Designing a minibinder against a Nocardiaceae anti-sigma factor antagonist

The target is an anti-sigma factor antagonist from Nocardiaceae.

Target sequence: MPDSSSGPRFEIEVEAFGSTSVVTVIGDIDMTTTESFRSAIESALTASPTALVVDFTEVGFLGTSAMTVLVSAHDRVGEETSILVVANKPATRRPFELAGLTDVLSVHSTRTSAVESAQGSGPGTD

Starting binder sequence: SLASNDLVMLALLTAVVRLKQILHERGDELSEEKREEIHRFLRRARHYKRRFDAGELTEEDEEEVEELQREMAEFIAEVLR

Predicted structure:
């Protein structure tokens, strides 16, 4: 009998919207799931997007290793790719605030805000 | 512990990113001495990152990384003043 698939799961989806890649995570990012998260980030960056949006809306626990993955990715891609985070709950937003990463990574409350920021940073102005 | 190692490295890597941003955005405004100091910080940080990646970061290393991060933070504050 197939079992156990009715409960909350760890799932990751990688999608592209023009030059923006979006990584959507469902579930917890901890020591057992960090490598899957790292692989998804690396996969999303393979296309050399101008922006990477990482959506934690459906994440219940965000471990320190996930933040290290993101900061390491940011350090590697530099100014070529903007990394934006969607974090709308204390469990996902507070870790970034405590680590002082809100000035390093662009942290948004909604996916729409992050995507608009990634794509609307001023084509009419700049 | 592993959680402790991740937290320490997160702080170090965050400071690394900020130093690289300063060098990129304001490097021409910095003295040669300040630019060289940034490069020394980055080389020291790279050493601990390699040890962390290899699973070799010791408790003594963590203390040294915490001190390095404090030095980097103080330097960043001075430059941005």
């Amino acid at each position: 009998m197939p079992d156990s698939s009715s409960g909350p799961r760890f799932e990751i989806e990688v999608e592209a919207f023009g030059s923006t890649s979006v990584v959507t995570v469902i579930g917890d990012i901890d020591m057992t799931t960090t490598e899957s998260f790292r692989s998804a980030i690396e996969s999303a960056l393979t296309a050399s997007p101008t922006a990477l949006v990482v959506d934690f809306t459906e994440v219940g626990f965000l471990g320190t290793s996930a933040m290290t993955v993101l900061v390491s990715a940011h350090d590697r891609v530099g100014e070529e790719t903007s990394i934006l985070v969607v974090a709308n709950k204390p469990a996902t937003r507070r870790p970034f605030e405590l680590a002082g990463l809100t000035d390093v990574l662009s942290v948004h409350s909604t996916r729409t805000s992050a995507v608009e920021s990634a794509q609307g940073s001023g084509p009419g102005t700049d | 512990s592993l959680a402790s190692n991740d937290l320490v490295m997160l702080a170090l890597l965050t400071a690394v990113v900020r130093l690289k941003q300063i060098l990129h955005e304001r490097g021409d405004e910095l003295s040669e001495e300040k630019r060289e100091e940034i490069h020394r910080f980055l080389r020291r940080a790279r050493h601990y990152k390699r040890r962390f990646d290899a699973g070799e970061l010791t408790e003594e290393d963590e203390e040294e990384v915490e001190e390095l991060q404090r030095e980097m933070a103080e330097f960043i504050a001075e430059v941005l003043r």

All structures and binding effects described here are computed predictions, not measurements.

The first mutant carries V16L and E25R in the binder's first helix. V16 grazes target D75, and E25 lies near the like-charged target E79. The mutant ranks better and becomes the running best. L16 packs against D75, R25 brushes E79, and binder K20 gains a hydrogen bond to the D75 backbone. Closer packing, relief of charge repulsion or both may be responsible.

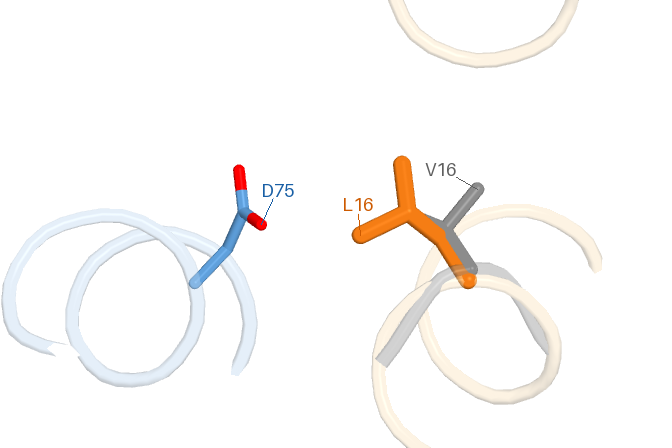
V16L beside target D75, with the old side chain gray, the new one orange and target residues blue. The close-ups each come from a single predicted structure, whose polar contacts are dashed; the discussion ignores those that don't recur across predictions.

The next mutant combines L10Q, L13A, R25F and, in the second helix, R46K. L10 rests on target T64, M67, V71 and A99, and L13 on V71; R25 skims target E79, and R46 forms a salt bridge with target D75. The modelled interaction gets far weaker, and the edits are dropped. No reliable pose emerges, plausibly because the leucines' hydrophobic packing is lost.

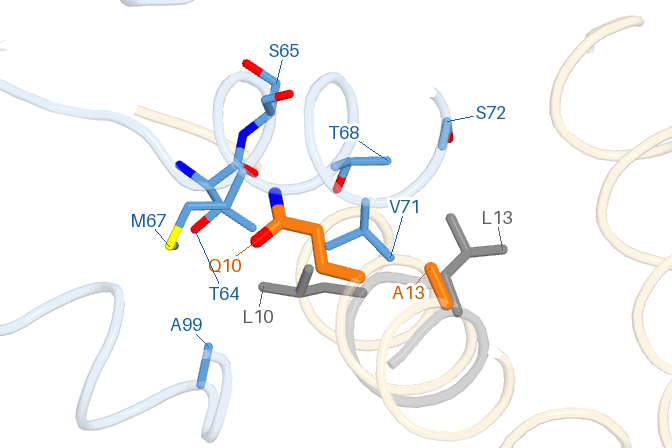
L10Q and L13A laid onto the earlier pose, with target T64, M67, V71 and A99.

T14D alters a first-helix threonine that packs against target L101. By the model, this mutant is far less likely to bind. It cannot be placed with confidence, probably because a carboxylate is costly to bury against a nonpolar surface.

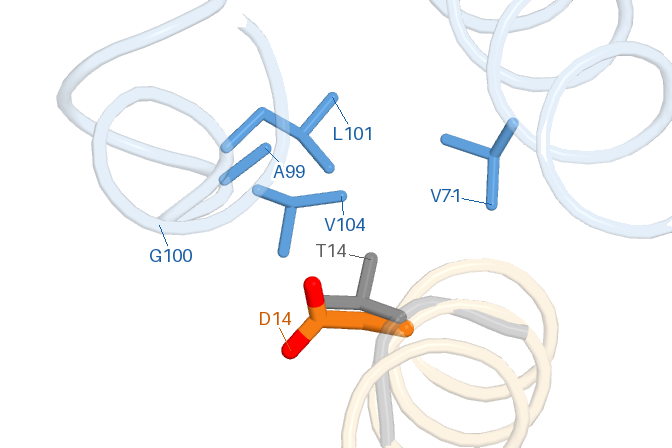
T14D laid onto the earlier pose, near target V71, L101 and V104.

K20V, Q21L, R46K and K49R come together. K20 and R46 form salt bridges with target D75, Q21 lightly touches target H74, E79, D103 and V104, and K49 grazes target S72. The mutant ranks far worse and has no dependable pose. Disrupted charge pairing with D75 is one possible cause, though no edit is isolated.

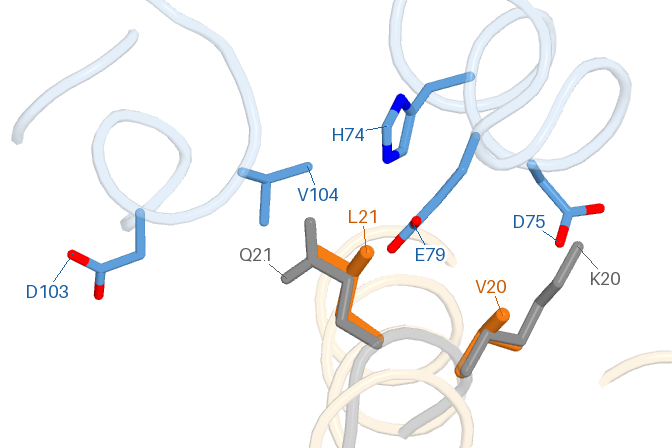
Q21L and K20V with target H74, D75, E79, D103 and V104.

L10S and Q21K change the leucine lying on target M67 and V71 and the glutamine loosely touching target D103 and its neighbours. Predicted binding becomes much less likely. The model settles on no pose, but a small polar serine would be expected to cover that hydrophobic patch poorly.

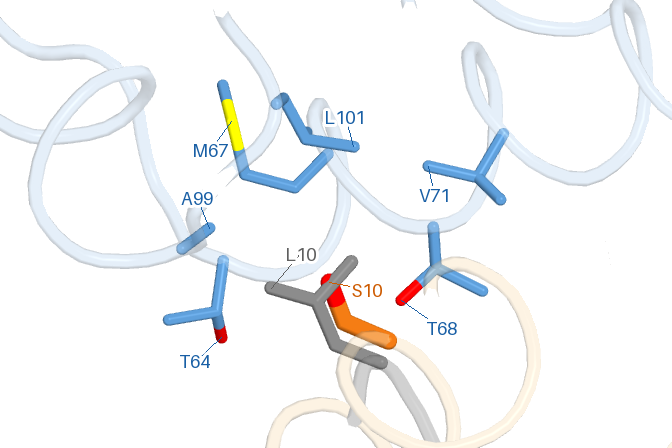
L10S among target T64, M67, V71 and A99.

F52W enlarges a second-helix residue that has no steady contact with the target. The ranking hardly moves, and the edit is not kept. W52 reaches target T68 and binder R18 pairs with target D103, while binder D6 leaves target T64, so gains and losses may cancel.

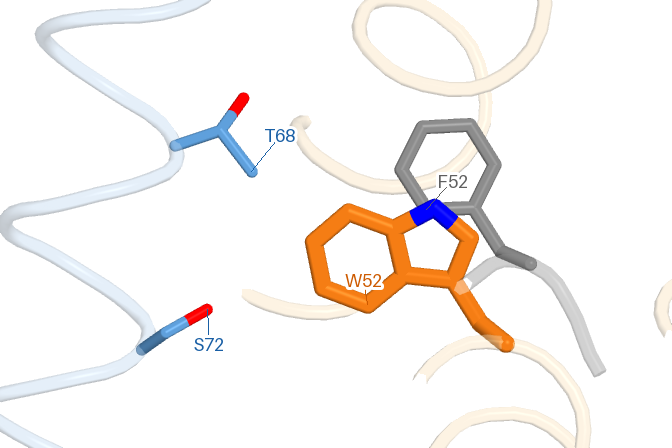
F52W beside target T68 and S72.

L13T and R25H replace the leucine on target V71 and the arginine that just reaches target E79. This mutant ranks far worse, with no trustworthy pose. Since R25 makes so little contact, the shorter, more polar side chain at position 13 is the likelier cause.

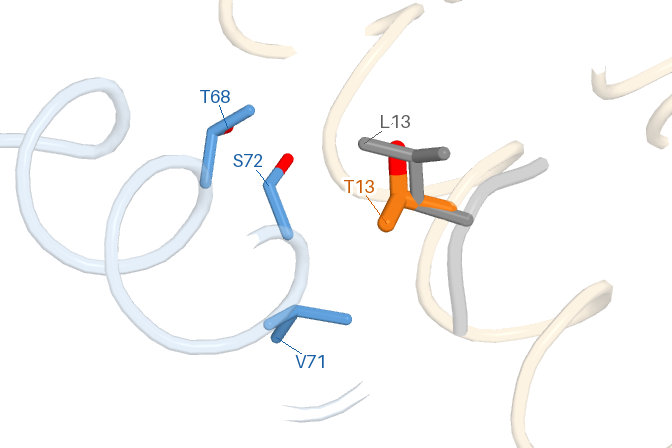
L13T with target T68, V71 and S72.

Another mutant carries L2P, A3E, Q21R and, in the third helix, R70A. Of the old residues only Q21 meets the target, and only lightly, around D103. The modelled interaction gets stronger, and all four edits enter the running best. R21 donates a hydrogen bond to the target D103 backbone, while the other new residues make no steady contact. Binder D6 gains contacts with target S65 and T68, and binder K49 a hydrogen bond to target S72, although binder R18 leaves target V104. Arginine's reach may explain the improvement, but indirect effects of the other edits cannot be excluded.

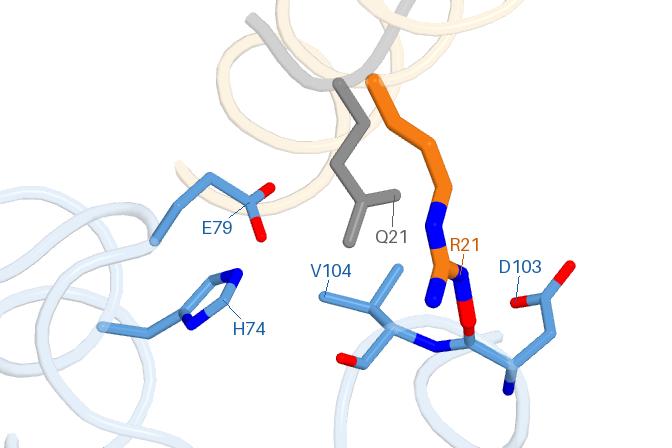
Q21R with target H74, E79, D103 and V104.

L10A and R21F alter the leucine on target T64, M67 and V71 and the arginine bonded to target D103. The model finds binding far less likely. A10 only skims target T64 and T68, and F21 lies against target D103 and V104 without the hydrogen bond. New packing, including binder T14 on target A99, apparently cannot repay these losses.

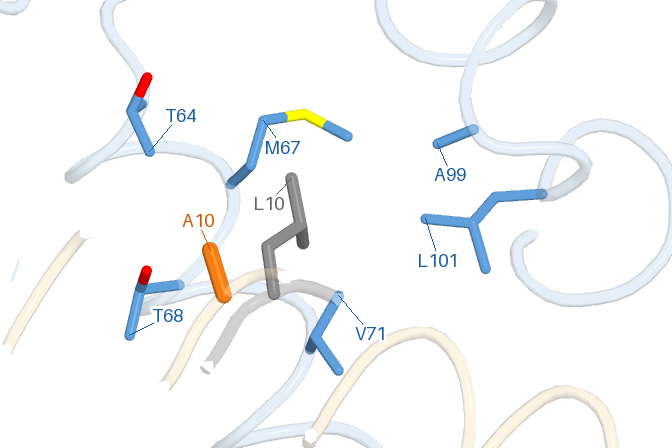
L10A with target T64, M67, T68 and V71.

P2L and D6N sit early in the first helix. P2 has no steady partner, while D6 packs against target S65 and makes a backbone hydrogen bond to target T68. The mutant ranks about the same and is set aside. L2 reaches target M31, and N6 keeps the aspartate's contacts, suggesting that the charge at position 6 matters little.

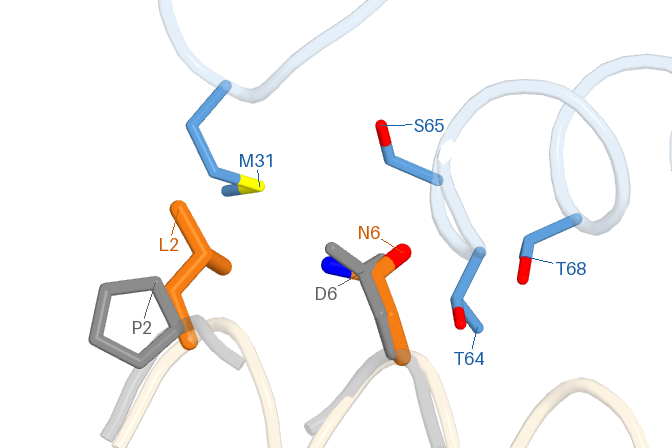
D6N and P2L with target M31, T64, S65 and T68.

T14S and L16Q change residues that rest on target L101 and D75, respectively. The modelled interaction weakens sharply, leaving no reliable pose. Both edits reduce nonpolar surface, and either could account for the result.

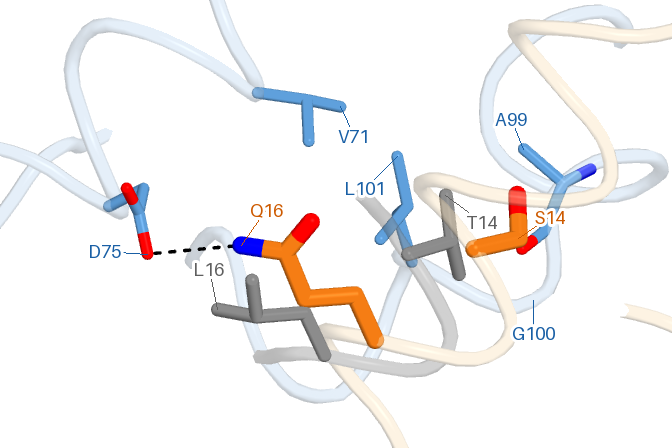
T14S and L16Q with target V71, D75 and L101.

K20H replaces the lysine that holds target D75 by a salt bridge and a hydrogen bond to its backbone. The mutant ranks worse. H20 scarcely reaches D75, and binder F52 loses a contact with target T68. Histidine, shorter and mostly uncharged, is probably a poor partner for the aspartate.

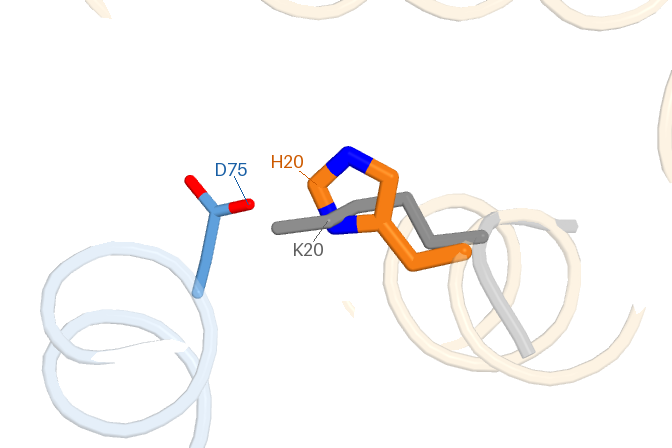
K20H beside target D75.

M9H and L16Y alter a methionine that grazes target T68 and the leucine on target D75. The predicted likelihood of binding is essentially unchanged, so the running best stands. H9 and Y16 touch those same partners only lightly. Binder D6 loses its contacts and binder K20 its hydrogen bond to the D75 backbone; the contacts do not explain why this costs so little.

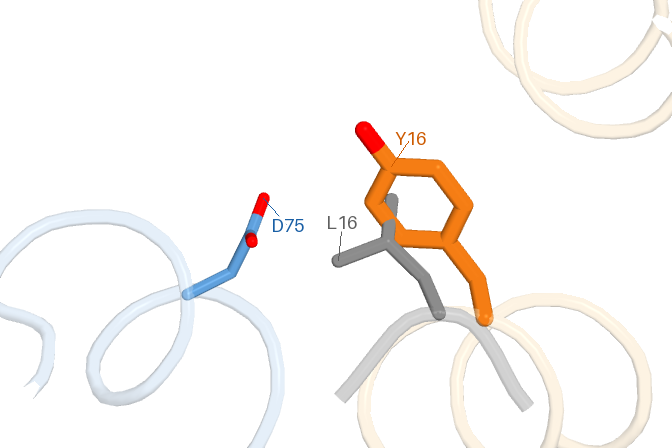
L16Y beside target D75.

D6E lengthens the residue at target S65 and T68, and L13D replaces the leucine on target V71 and S72. Together they rank far worse, and the binder's placement becomes uncertain. A charge facing V71 is the likely problem, consistent with the other mutants that give up L13.

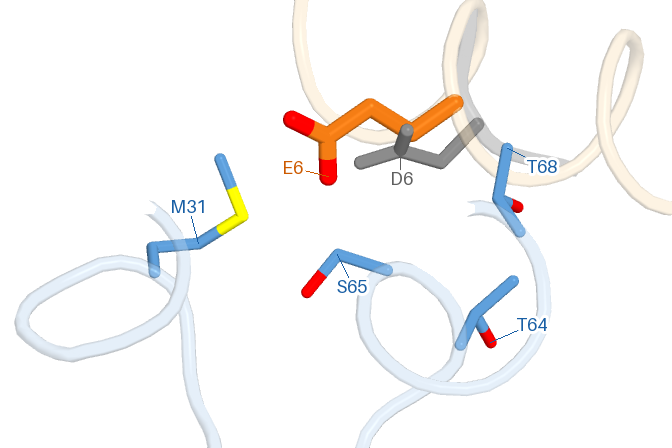
D6E laid onto the earlier pose, with target M31, T64, S65 and T68.

D6Y changes only the aspartate at target S65 and T68. The modelled interaction gets far stronger, making this the running best. Y6 keeps the backbone hydrogen bond and packs against target M31, T34, S65 and T68. Binder E3 also settles on M31, and binder L10 on T68. The broad aromatic ring seems to cover surface that aspartate cannot reach.

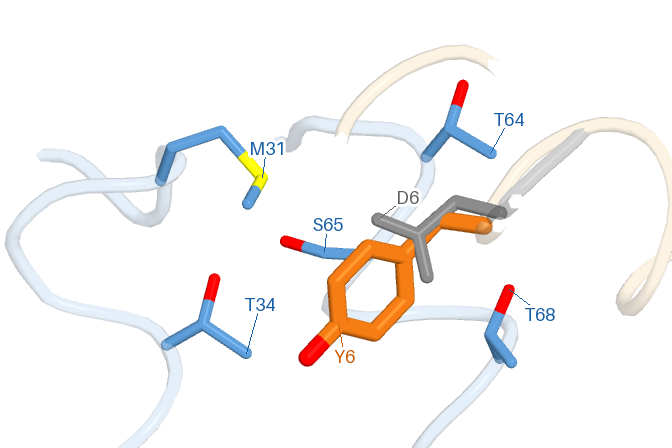
D6Y with target M31, T34, S65 and T68.

Y6S puts serine in place of that ring on target M31, T34, S65 and T68. The mutant ranks far worse. S6 retains only the backbone hydrogen bond, and binder L10 comes off T68, which points to side-chain packing as the source of tyrosine's advantage.

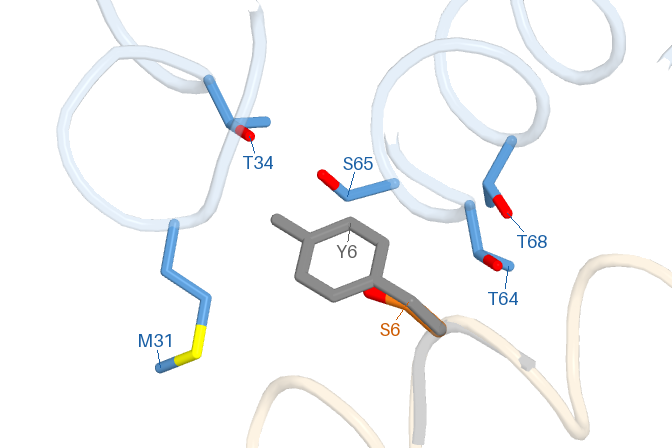
Y6S with target M31, T34, S65 and T68.

L7Q and T14L alter first-helix residues lying on target T64 and L101, respectively. By the model, this mutant is more likely to bind, and both edits are carried forward. Q7 still touches T64, whereas L14 spans target V71, L101 and V104. Fuller hydrophobic packing at position 14 is the probable reason and fits the results with aspartate and serine, though T14L is not tested alone.

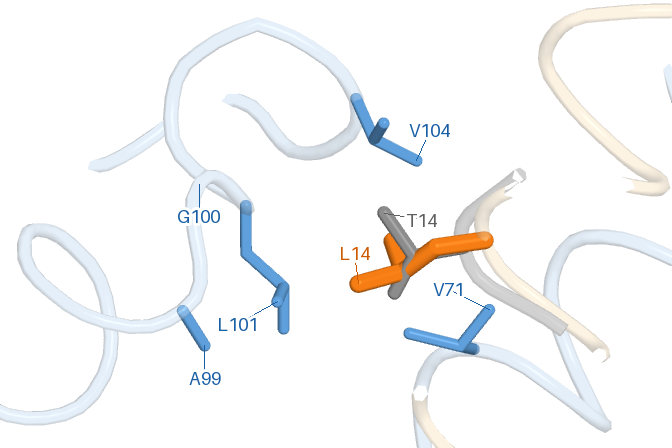
T14L among target V71, L101 and V104.

Y6N and L42V change the tyrosine on target M31, T34, S65 and T68 and a second-helix leucine with no steady target contact. The modelled interaction gets weaker. N6 hydrogen-bonds to T68 and packs against target T64 and S65, but misses M31 and T34. Its polar contacts appear not to replace the ring.

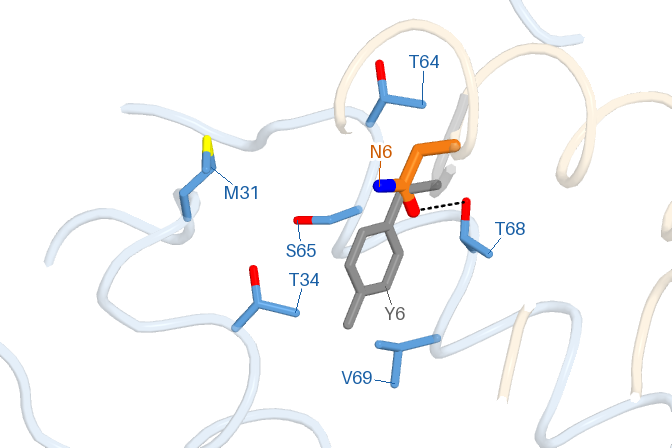
Y6N with target M31, T34, T64, S65 and T68.

The best design overall therefore carries L2P, A3E, D6Y, L7Q, T14L, V16L, Q21R, E25R and R70A. It ranks far better than the start, and its interface is predicted with confidence.

Final binder sequence: SPESNYQVMLALLLALVRLKRILHRRGDELSEEKREEIHRFLRRARHYKRRFDAGELTEEDEEEVEELQAEMAEFIAEVLR

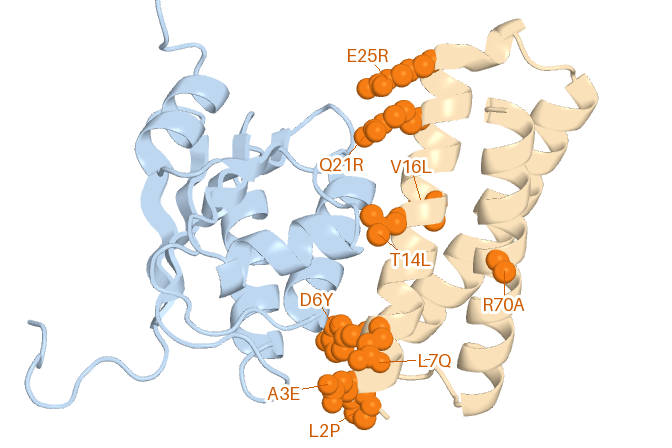
The final complex, with the target pale blue, the binder pale orange and side chains that differ from the start as orange spheres.

The predictions favor a binder whose first helix carries most of the interface. They prefer tyrosine at position 6, over target M31, T34, S65 and T68, and leucines at 10, 13 and 14, across target M67, V71, L101 and V104. Further along, binder L16 and V17 pack near target D75, and long basic side chains suit the acidic residues: binder K20 at target D75, and binder R18 and R21 at target D103. From the second helix, K49 and F52 add contacts with target S72 and T68. The predictions disfavor small polar residues at position 6, smaller or more polar replacements for the leucines at 10, 13 and 14, an acid facing the hydrophobic patch, and loss of the lysine at 20.